# Nanobody mutations against an archaeal carboxypeptidase regulatory-like domain-containing protein

Target sequence: MIIIPILEGRVTDENRVPIPMCPVEVGGRVIMTDNEGKFSIELPKGKYSLKIKHPAYWEVSRKIDLNSDFYTHIILRKIE

Starting nanobody, numbered sequentially along the chain: QVQLVETGGGLVQAGGSLRLSCAASGNISSIKNMGWFRQAPGKQRELVAAIDTGGTPHYADSVKGRFTISRDNTKGSVYLQMNSLKPEDTAVYYCAATALEGRHTSSAYWGRGTQVTVSS

Modelled complex:
Amino acid sequence: MIIIPILEGRVTDENRVPIPMCPVEVGGRVIMTDNEGKFSIELPKGKYSLKIKHPAYWEVSRKIDLNSDFYTHIILRKIE
Amino acid sequence: QVQLVETGGGLVQAGGSLRLSCAASGNISSIKNMGWFRQAPGKQRELVAAIDTGGTPHYADSVKGRFTISRDNTKGSVYLQMNSLKPEDTAVYYCAATALEGRHTSSAYWGRGTQVTVSS
Repeated sequence: MIIIPILEGRVTDENRVPIPMCPVEVGGRVIMTDNEGKFSIELPKGKYSLKIKHPAYWEVSRKIDLNSDFYTHIILRKIE
Repeated sequence: QVQLVETGGGLVQAGGSLRLSCAASGNISSIKNMGWFRQAPGKQRELVAAIDTGGTPHYADSVKGRFTISRDNTKGSVYLQMNSLKPEDTAVYYCAATALEGRHTSSAYWGRGTQVTVSS
């Protein structure tokens, strides 16, 4: 049996307000957050670069070493 | 898998109104959030409005009070009523959806887009 880890997270602004339908690039895929700013994806174990390019916010890139289920909270900083 | 098709774009005078429609097909029951993005020439695609399965909307600041998103979960459709249109609203508008695929993957789907042009 192969256990595939789950990468989960939440995307908010600096005031922790959820950012819905925010595209998240990871593992060669683009996924999106829900109305609570949450995203999830099943990926094989490995190292990944998680990127968020949202026109209203500064770009974020995070390196993730995915060995088991993992959770991250990503805060986007608004471009003023 | 999910396919999305937009309709309702066109040319309209400033101050006018348009209603965009998007129909989903395929595995409609897997769809969670639906929404509208837009992309003006030379700019990045930006979220305009989103709506969850319960009907709770979210709007970009630039369209609050002018645009209204709604959905029909039975038909798998999402709509964008655009009032008080401005030339700055000129863009290709894309329907988008999130779908839960497998146990834990939140896949993103995009339509081909529909042109909205607002003239002075």

All structures and effects on binding described here are computed predictions, not laboratory measurements.

## 1. Positions 96 and 103

Mutating the binder's alanine 96 to leucine and arginine 103 to valine, both in CDR3, is strongly disfavored by the calculation. Ala96 originally grazes target Met21 and Met32, and Arg103 grazes target Glu42. The variant has no reliable pose, possibly because leucine crowds the methionines, although the two mutations are not separated.

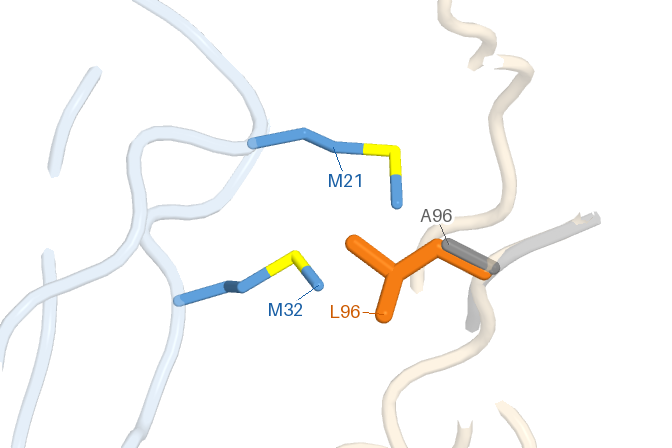
Alanine 96 to leucine, overlaid on the earlier pose near target Met21 and Met32, with the old side chain gray, the new one orange and target residues blue. Only one of the repeated predictions is pictured each time, with dashes for its possible hydrogen bonds; a bond that most other predictions lack is treated as absent in the text.

## 2. Position 106

Changing serine 106 to histidine in CDR3 is neither favored nor disfavored. Both residues form a backbone-to-backbone hydrogen bond with target Ser40, an interaction that needs no particular side chain. The starting sequence remains the working design.

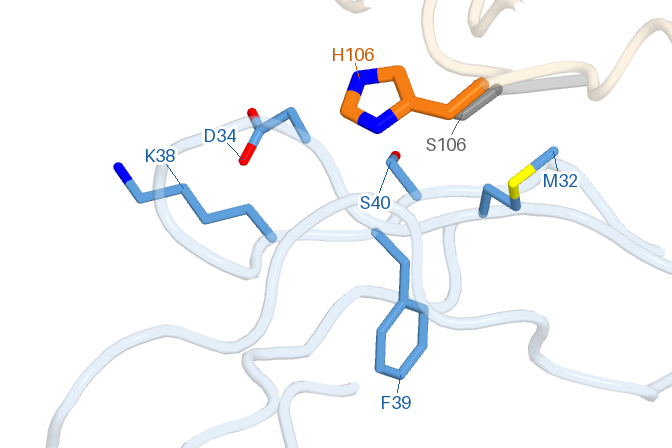
Serine 106 to histidine, with target Met32, Asp34, Lys38, Phe39 and Ser40.

## 3. Positions 56 and 106

With threonine 56 to phenylalanine in CDR2 and serine 106 to asparagine, the calculation shows no preference. Position 56 goes from brushing target Asn35 to a backbone hydrogen bond with it, and Asn106 keeps the Ser40 bond. Binder Ala108 and Trp110 gain contacts with target Val30 and Pro23, respectively. Possibly offsetting this, binder Asp52 stops packing against Asn35 and binder Asp61 loses its salt bridge to target Lys78. Neither mutation is kept.

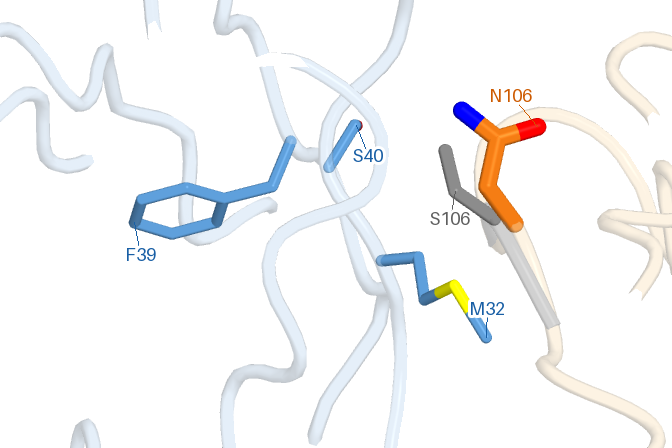
Serine 106 to asparagine, with target Met32, Phe39 and Ser40.

## 4. Position 106

Serine 106 to asparagine alone is also neutral. The backbone now hydrogen-bonds with target Met32 as well as Ser40, but this brings no evident advantage, and serine stays.

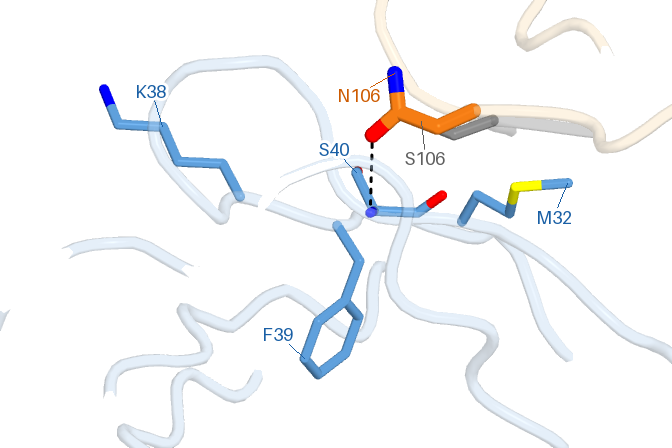
Serine 106 to asparagine, with target Met32, Lys38, Phe39 and Ser40.

## 5. Positions 35 and 56

The calculation strongly disfavors the binder's glycine 35 to lysine in CDR1 combined with threonine 56 to asparagine. Light contacts with target Met21 and Asn35, respectively, give way to an uncertain pose. A long, charged side chain may fit poorly beside the methionine, though Asn56 could contribute.

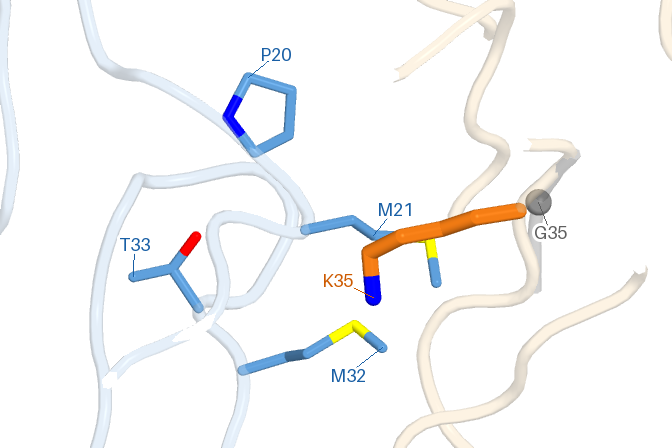
Glycine 35 to lysine, overlaid on the earlier pose near target Pro20, Met21, Met32 and Thr33.

## 6. Position 58

Histidine 58 to isoleucine in CDR2 leaves the prediction essentially unchanged. Isoleucine preserves the packing against target Pro20 and also reaches target Asn35, while the Asp61 salt bridge disappears. The nonpolar proline ring appears to accept either neighbor, and histidine is retained.

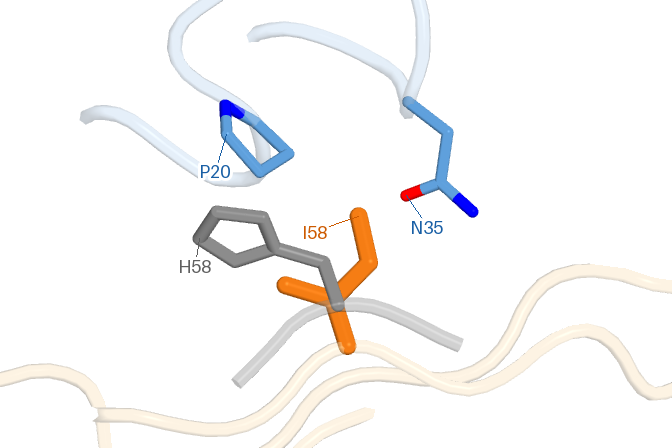
Histidine 58 to isoleucine, with target Pro20 and Asn35.

## 7. Positions 106 and 108

Serine 106 to methionine with alanine 108 to leucine is heavily disfavored, and no dependable complex emerges. Binder Ala108 originally lies against target Ile31 and Met32, near the backbone bond between position 106 and Ser40. Since position 106 tolerates other larger residues, crowding by Leu108 is a plausible but untested cause.

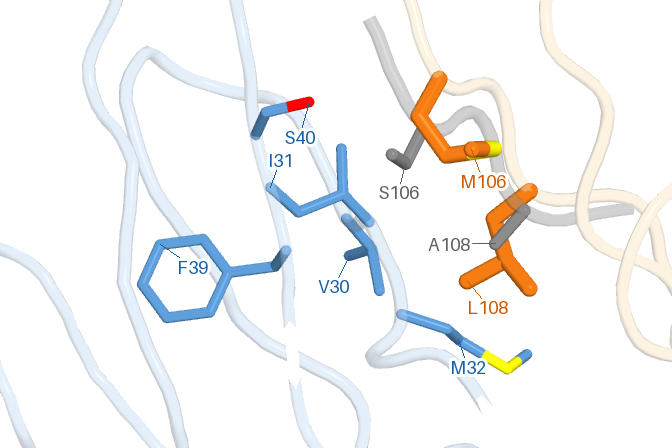
Serine 106 to methionine and alanine 108 to leucine, overlaid on the earlier pose near target Val30, Ile31, Met32, Phe39 and Ser40.

## 8. Positions 33 and 58

Pairing asparagine 33 to lysine in CDR1 with histidine 58 to valine is strongly disfavored. Binder Asn33 packs against target Met21 and Asp34, and His58 against Pro20, whereas the variant cannot be placed reliably. Lysine might complement the aspartate's charge, but no benefit shows in this combination.

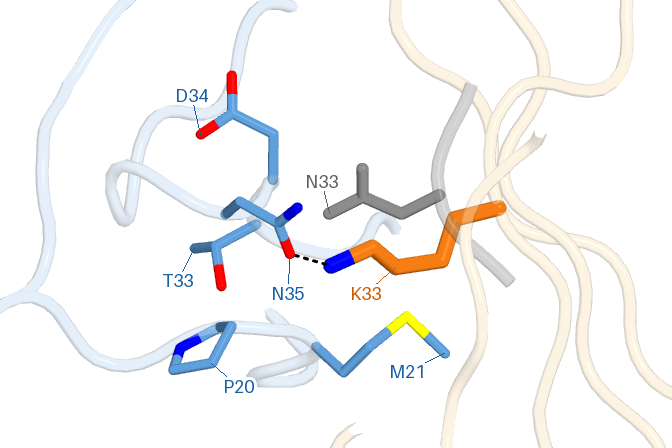
Asparagine 33 to lysine, with target Pro20, Met21, Thr33, Asp34 and Asn35.

## 9. Positions 33 and 103

The calculation disfavors asparagine 33 to phenylalanine together with arginine 103 to asparagine. The pose becomes uncertain. An aromatic ring may be too bulky beside target Met21 and Asp34, and removing the positive charge near target Glu42 may also matter.

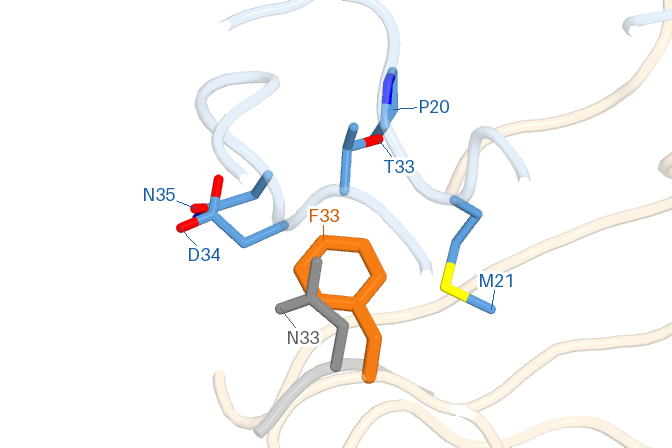
Asparagine 33 to phenylalanine, with target Pro20, Met21, Thr33, Asp34 and Asn35.

## 10. Position 52

On its own, aspartate 52 to threonine in CDR2 is strongly disfavored. Binder Asp52 packs against and hydrogen-bonds with target Asn35, but the threonine variant has no well-defined pose. Its branched side chain may be a poor geometric substitute at this polar edge.

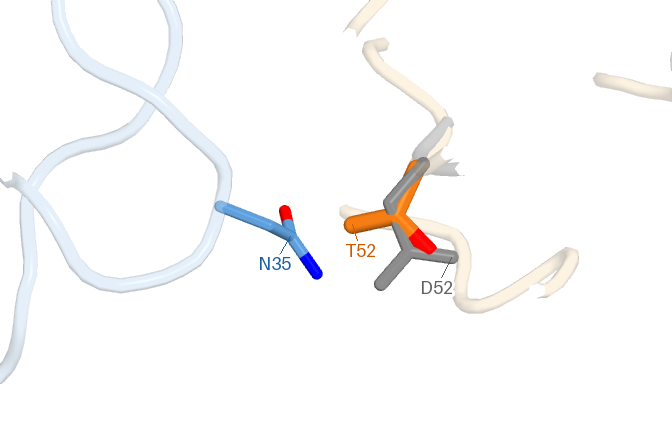
Aspartate 52 to threonine, overlaid on the earlier pose near target Asn35.

## 11. Position 96

Alanine 96 to tyrosine is sharply disfavored by the calculation and yields no trustworthy pose. Taken with the leucine variant, this suggests that alanine's light contact with target Met21 and Met32 does not mean there is room to fill.

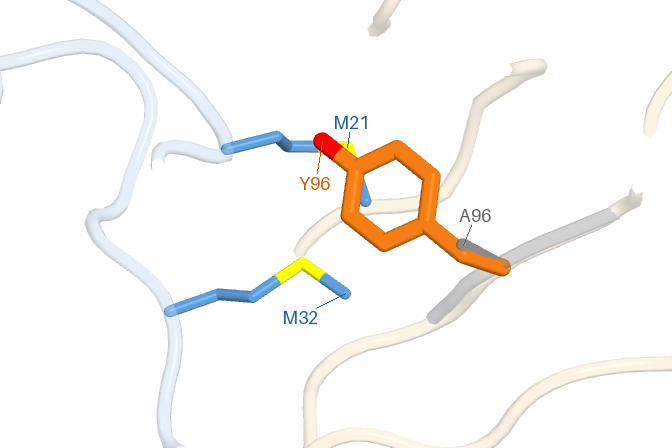
Alanine 96 to tyrosine, overlaid on the earlier pose near target Met21 and Met32.

## 12. Position 33

Asparagine 33 to tyrosine is disfavored, leaving the binder's placement unresolved. As a single mutation, it supports the inference that a large ring suits the space beside target Met21 and Asp34 less well than a compact amide.

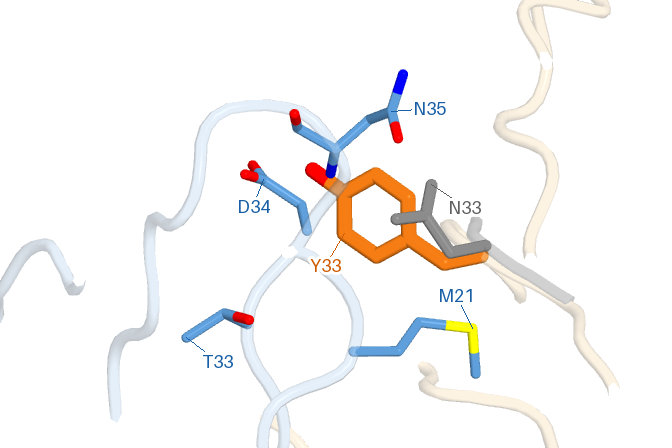
Asparagine 33 to tyrosine, overlaid on the earlier pose near target Met21, Thr33, Asp34 and Asn35.

## 13. Positions 33 and 105

Asparagine 33 to leucine with threonine 105 to phenylalanine in CDR3 is disfavored, again without a reliable pose. Leucine puts a nonpolar group beside target Asp34, while phenylalanine lacks the hydroxyl with which Thr105 can bond to the backbone of target Glu42. Either could be responsible.

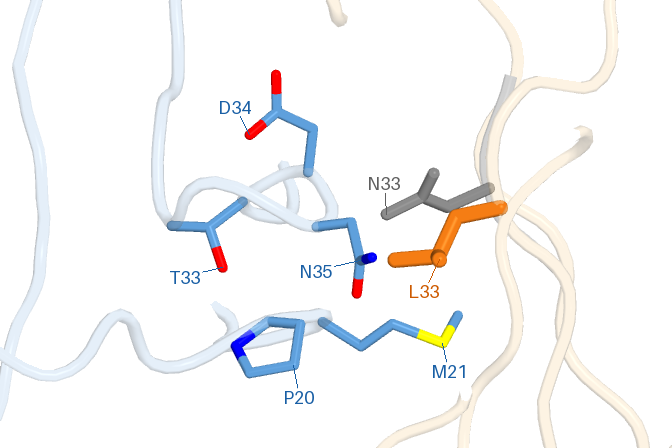
Asparagine 33 to leucine, with target Pro20, Met21, Thr33, Asp34 and Asn35.

## 14. Position 106

Serine 106 to tyrosine is favored by the calculation and enters the working design. Tyr106 forms backbone bonds with target Met32 and Ser40 and packs against target Asp34, although binder Thr98 loses its packing on Met32. Asparagine makes the same backbone bonds without a gain, so the reach of the phenolic ring is the likelier explanation.

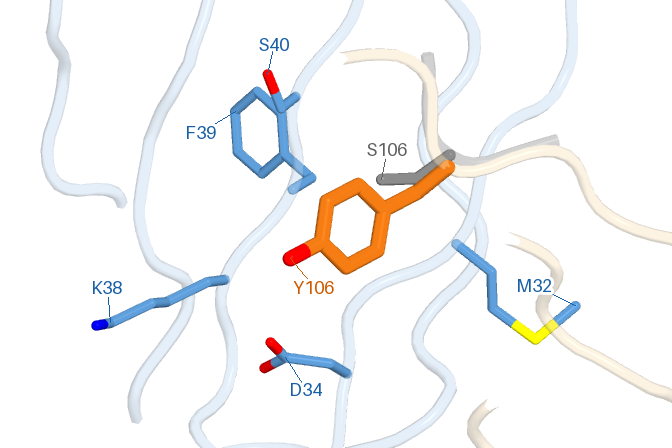
Serine 106 to tyrosine, with target Met32, Asp34, Lys38, Phe39 and Ser40.

## 15. Position 34

The calculation favors changing the binder's methionine 34 to leucine in CDR1, and this variant becomes the working design. Both residues only skim target Met21, so direct contact does not explain the result. Elsewhere, binder Lys32 now packs against target Asp34, Phe37 against target Pro23, and Thr98 once more against target Met32. Leucine may act indirectly by adjusting how the loop sits.

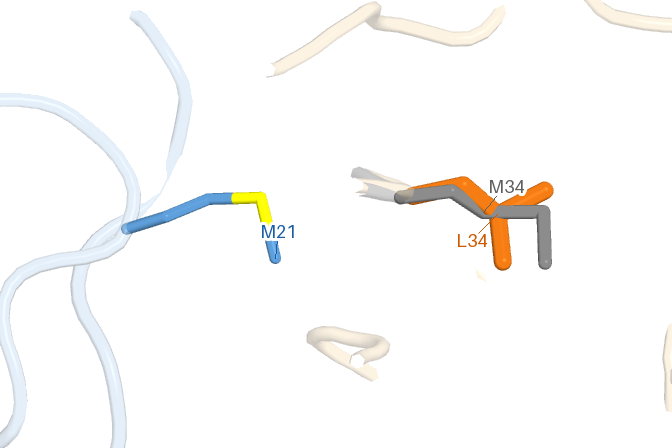
Methionine 34 to leucine, with target Met21.

## 16. Positions 106 and 107

Tyrosine 106 to aspartate with serine 107 to tyrosine is strongly disfavored. In the working design, Tyr106 hydrogen-bonds with target Asp34 and packs against Asp34, Lys38, Phe39 and Ser40, while Ser107 hydrogen-bonds with target Arg29. The variant lacks a dependable pose. Replacing the ring with a negative charge near Asp34 is a plausible cause, though the bulk of Tyr107 may also interfere.

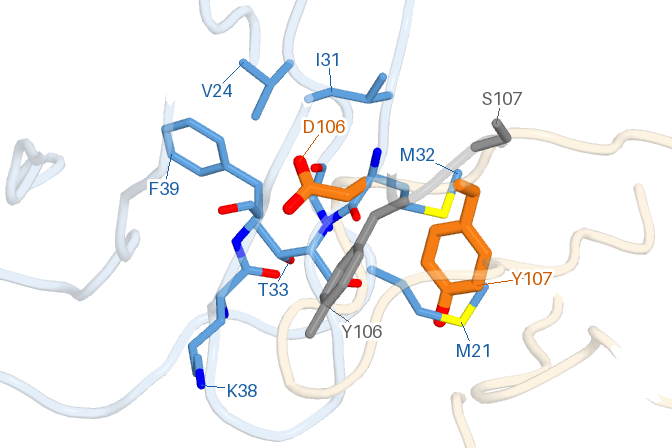
Tyrosine 106 to aspartate and serine 107 to tyrosine, overlaid on the earlier pose near target residues including Ile31, Met32, Lys38 and Phe39.

## 17. Positions 98 and 107

Threonine 98 to isoleucine with serine 107 to glutamine, both in CDR3, is strongly favored, and both mutations join the working design. Ile98 gives up threonine's hydrogen bond to the backbone of target Thr33 but extends its packing from Met32 to Met21 and Asp34, as suits a nonpolar side chain among methionines. The longer Gln107 keeps the bond to target Arg29 and adds one to the Val30 backbone. Their separate contributions are unknown.

Binder Lys32 and Glu101 also gain salt bridges to target Asp34 and Arg29, respectively, while binder Phe37 loses its packing on Pro23. Binder Asn33 now hydrogen-bonds with target Asn35 and Asp52 no longer does, so that aspartate bond appears dispensable here.

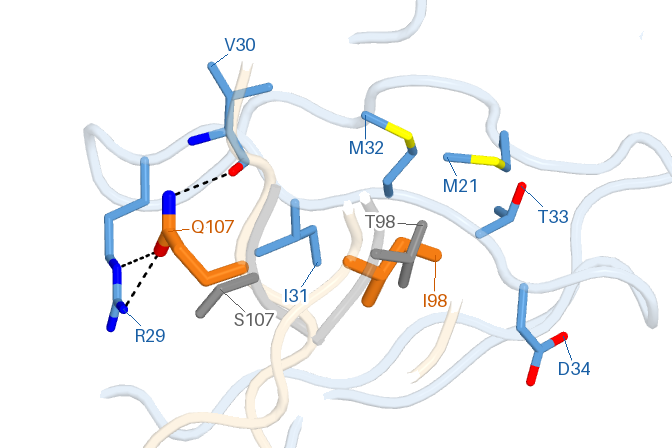
Threonine 98 to isoleucine and serine 107 to glutamine, with target Met21, Arg29, Val30, Met32 and Asp34 among the residues drawn.

## 18. Position 51

Isoleucine 51 to alanine in CDR2 is neither favored nor disfavored. Isoleucine only grazes target Asn35 and alanine makes no persistent contact, consistent with a minor role at the interface. Isoleucine is retained.

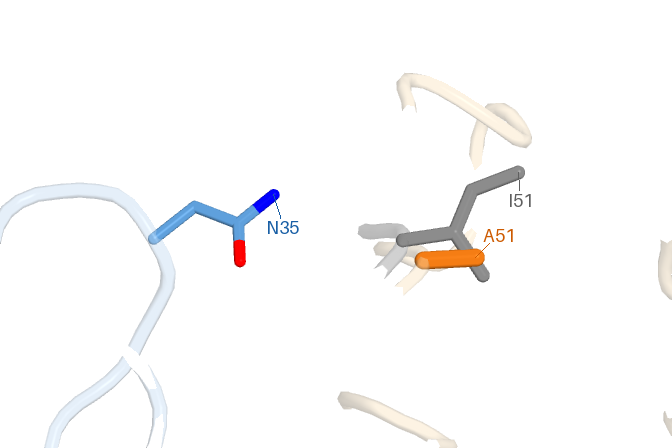
Isoleucine 51 to alanine, with target Asn35.

## 19. Position 106

The calculation strongly disfavors tyrosine 106 to asparagine. The backbone bonds with target Met32 and Ser40 survive, but packing against Asp34, Lys38, Phe39 and Ser40 is lost. Asparagine is thus comparable to serine in the starting design yet far inferior to tyrosine here, which points to the ring as the source of the advantage.

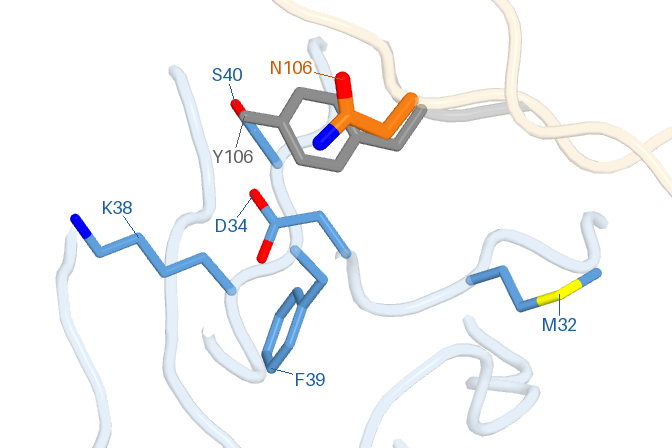
Tyrosine 106 to asparagine, with target Met32, Asp34, Lys38, Phe39 and Ser40.

## Final design and target preferences

Design 17 is the best overall, strongly favored over the start and with a confidently predicted interface. It carries methionine 34 to leucine, threonine 98 to isoleucine, serine 106 to tyrosine and serine 107 to glutamine.

Final sequence: QVQLVETGGGLVQAGGSLRLSCAASGNISSIKNLGWFRQAPGKQRELVAAIDTGGTPHYADSVKGRFTISRDNTKGSVYLQMNSLKPEDTAVYYCAAIALEGRHTYQAYWGRGTQVTVSS

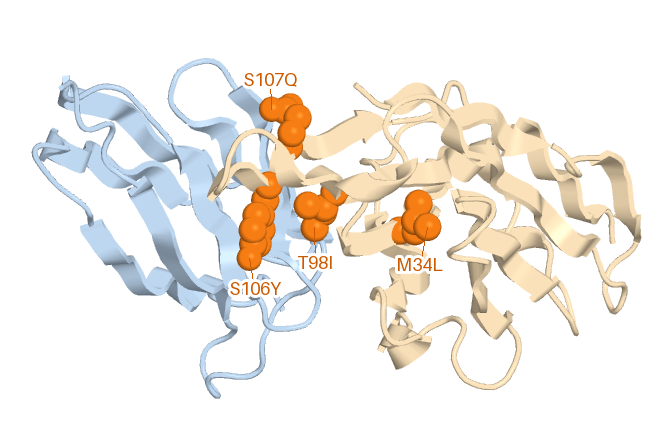
The final complex, with the target pale blue, the binder pale orange and side chains that differ from the start as orange spheres.

The predictions favor nonpolar cover for target Met21 and Met32, supplied by binder Phe37, Leu47, Ala50, Ile98, Ala108 and Trp110, with Leu34 apparently helping indirectly. They also favor a CDR3 that bonds to the backbone of the target's strands: His104 and Thr105 along target Ser40 to Glu42, Tyr106 with Met32 and Ser40, and Gln107 and Ala108 with Val30. Position 106 does best with tyrosine, whose ring lies against target Asp34, Lys38 and Phe39. Around this core, the favored design offers binder Lys32 to target Asp34, Glu101 and Gln107 to target Arg29, and the compact, polar Asn33 to target Asn35.

The predictions argue against bulky residues at binder positions 33 and 96, threonine at 52, and giving up Tyr106 for a small polar residue. Enlarging binder Gly35 or Ala108, or replacing Arg103 or Thr105, also looks risky, although that evidence comes only from paired mutations.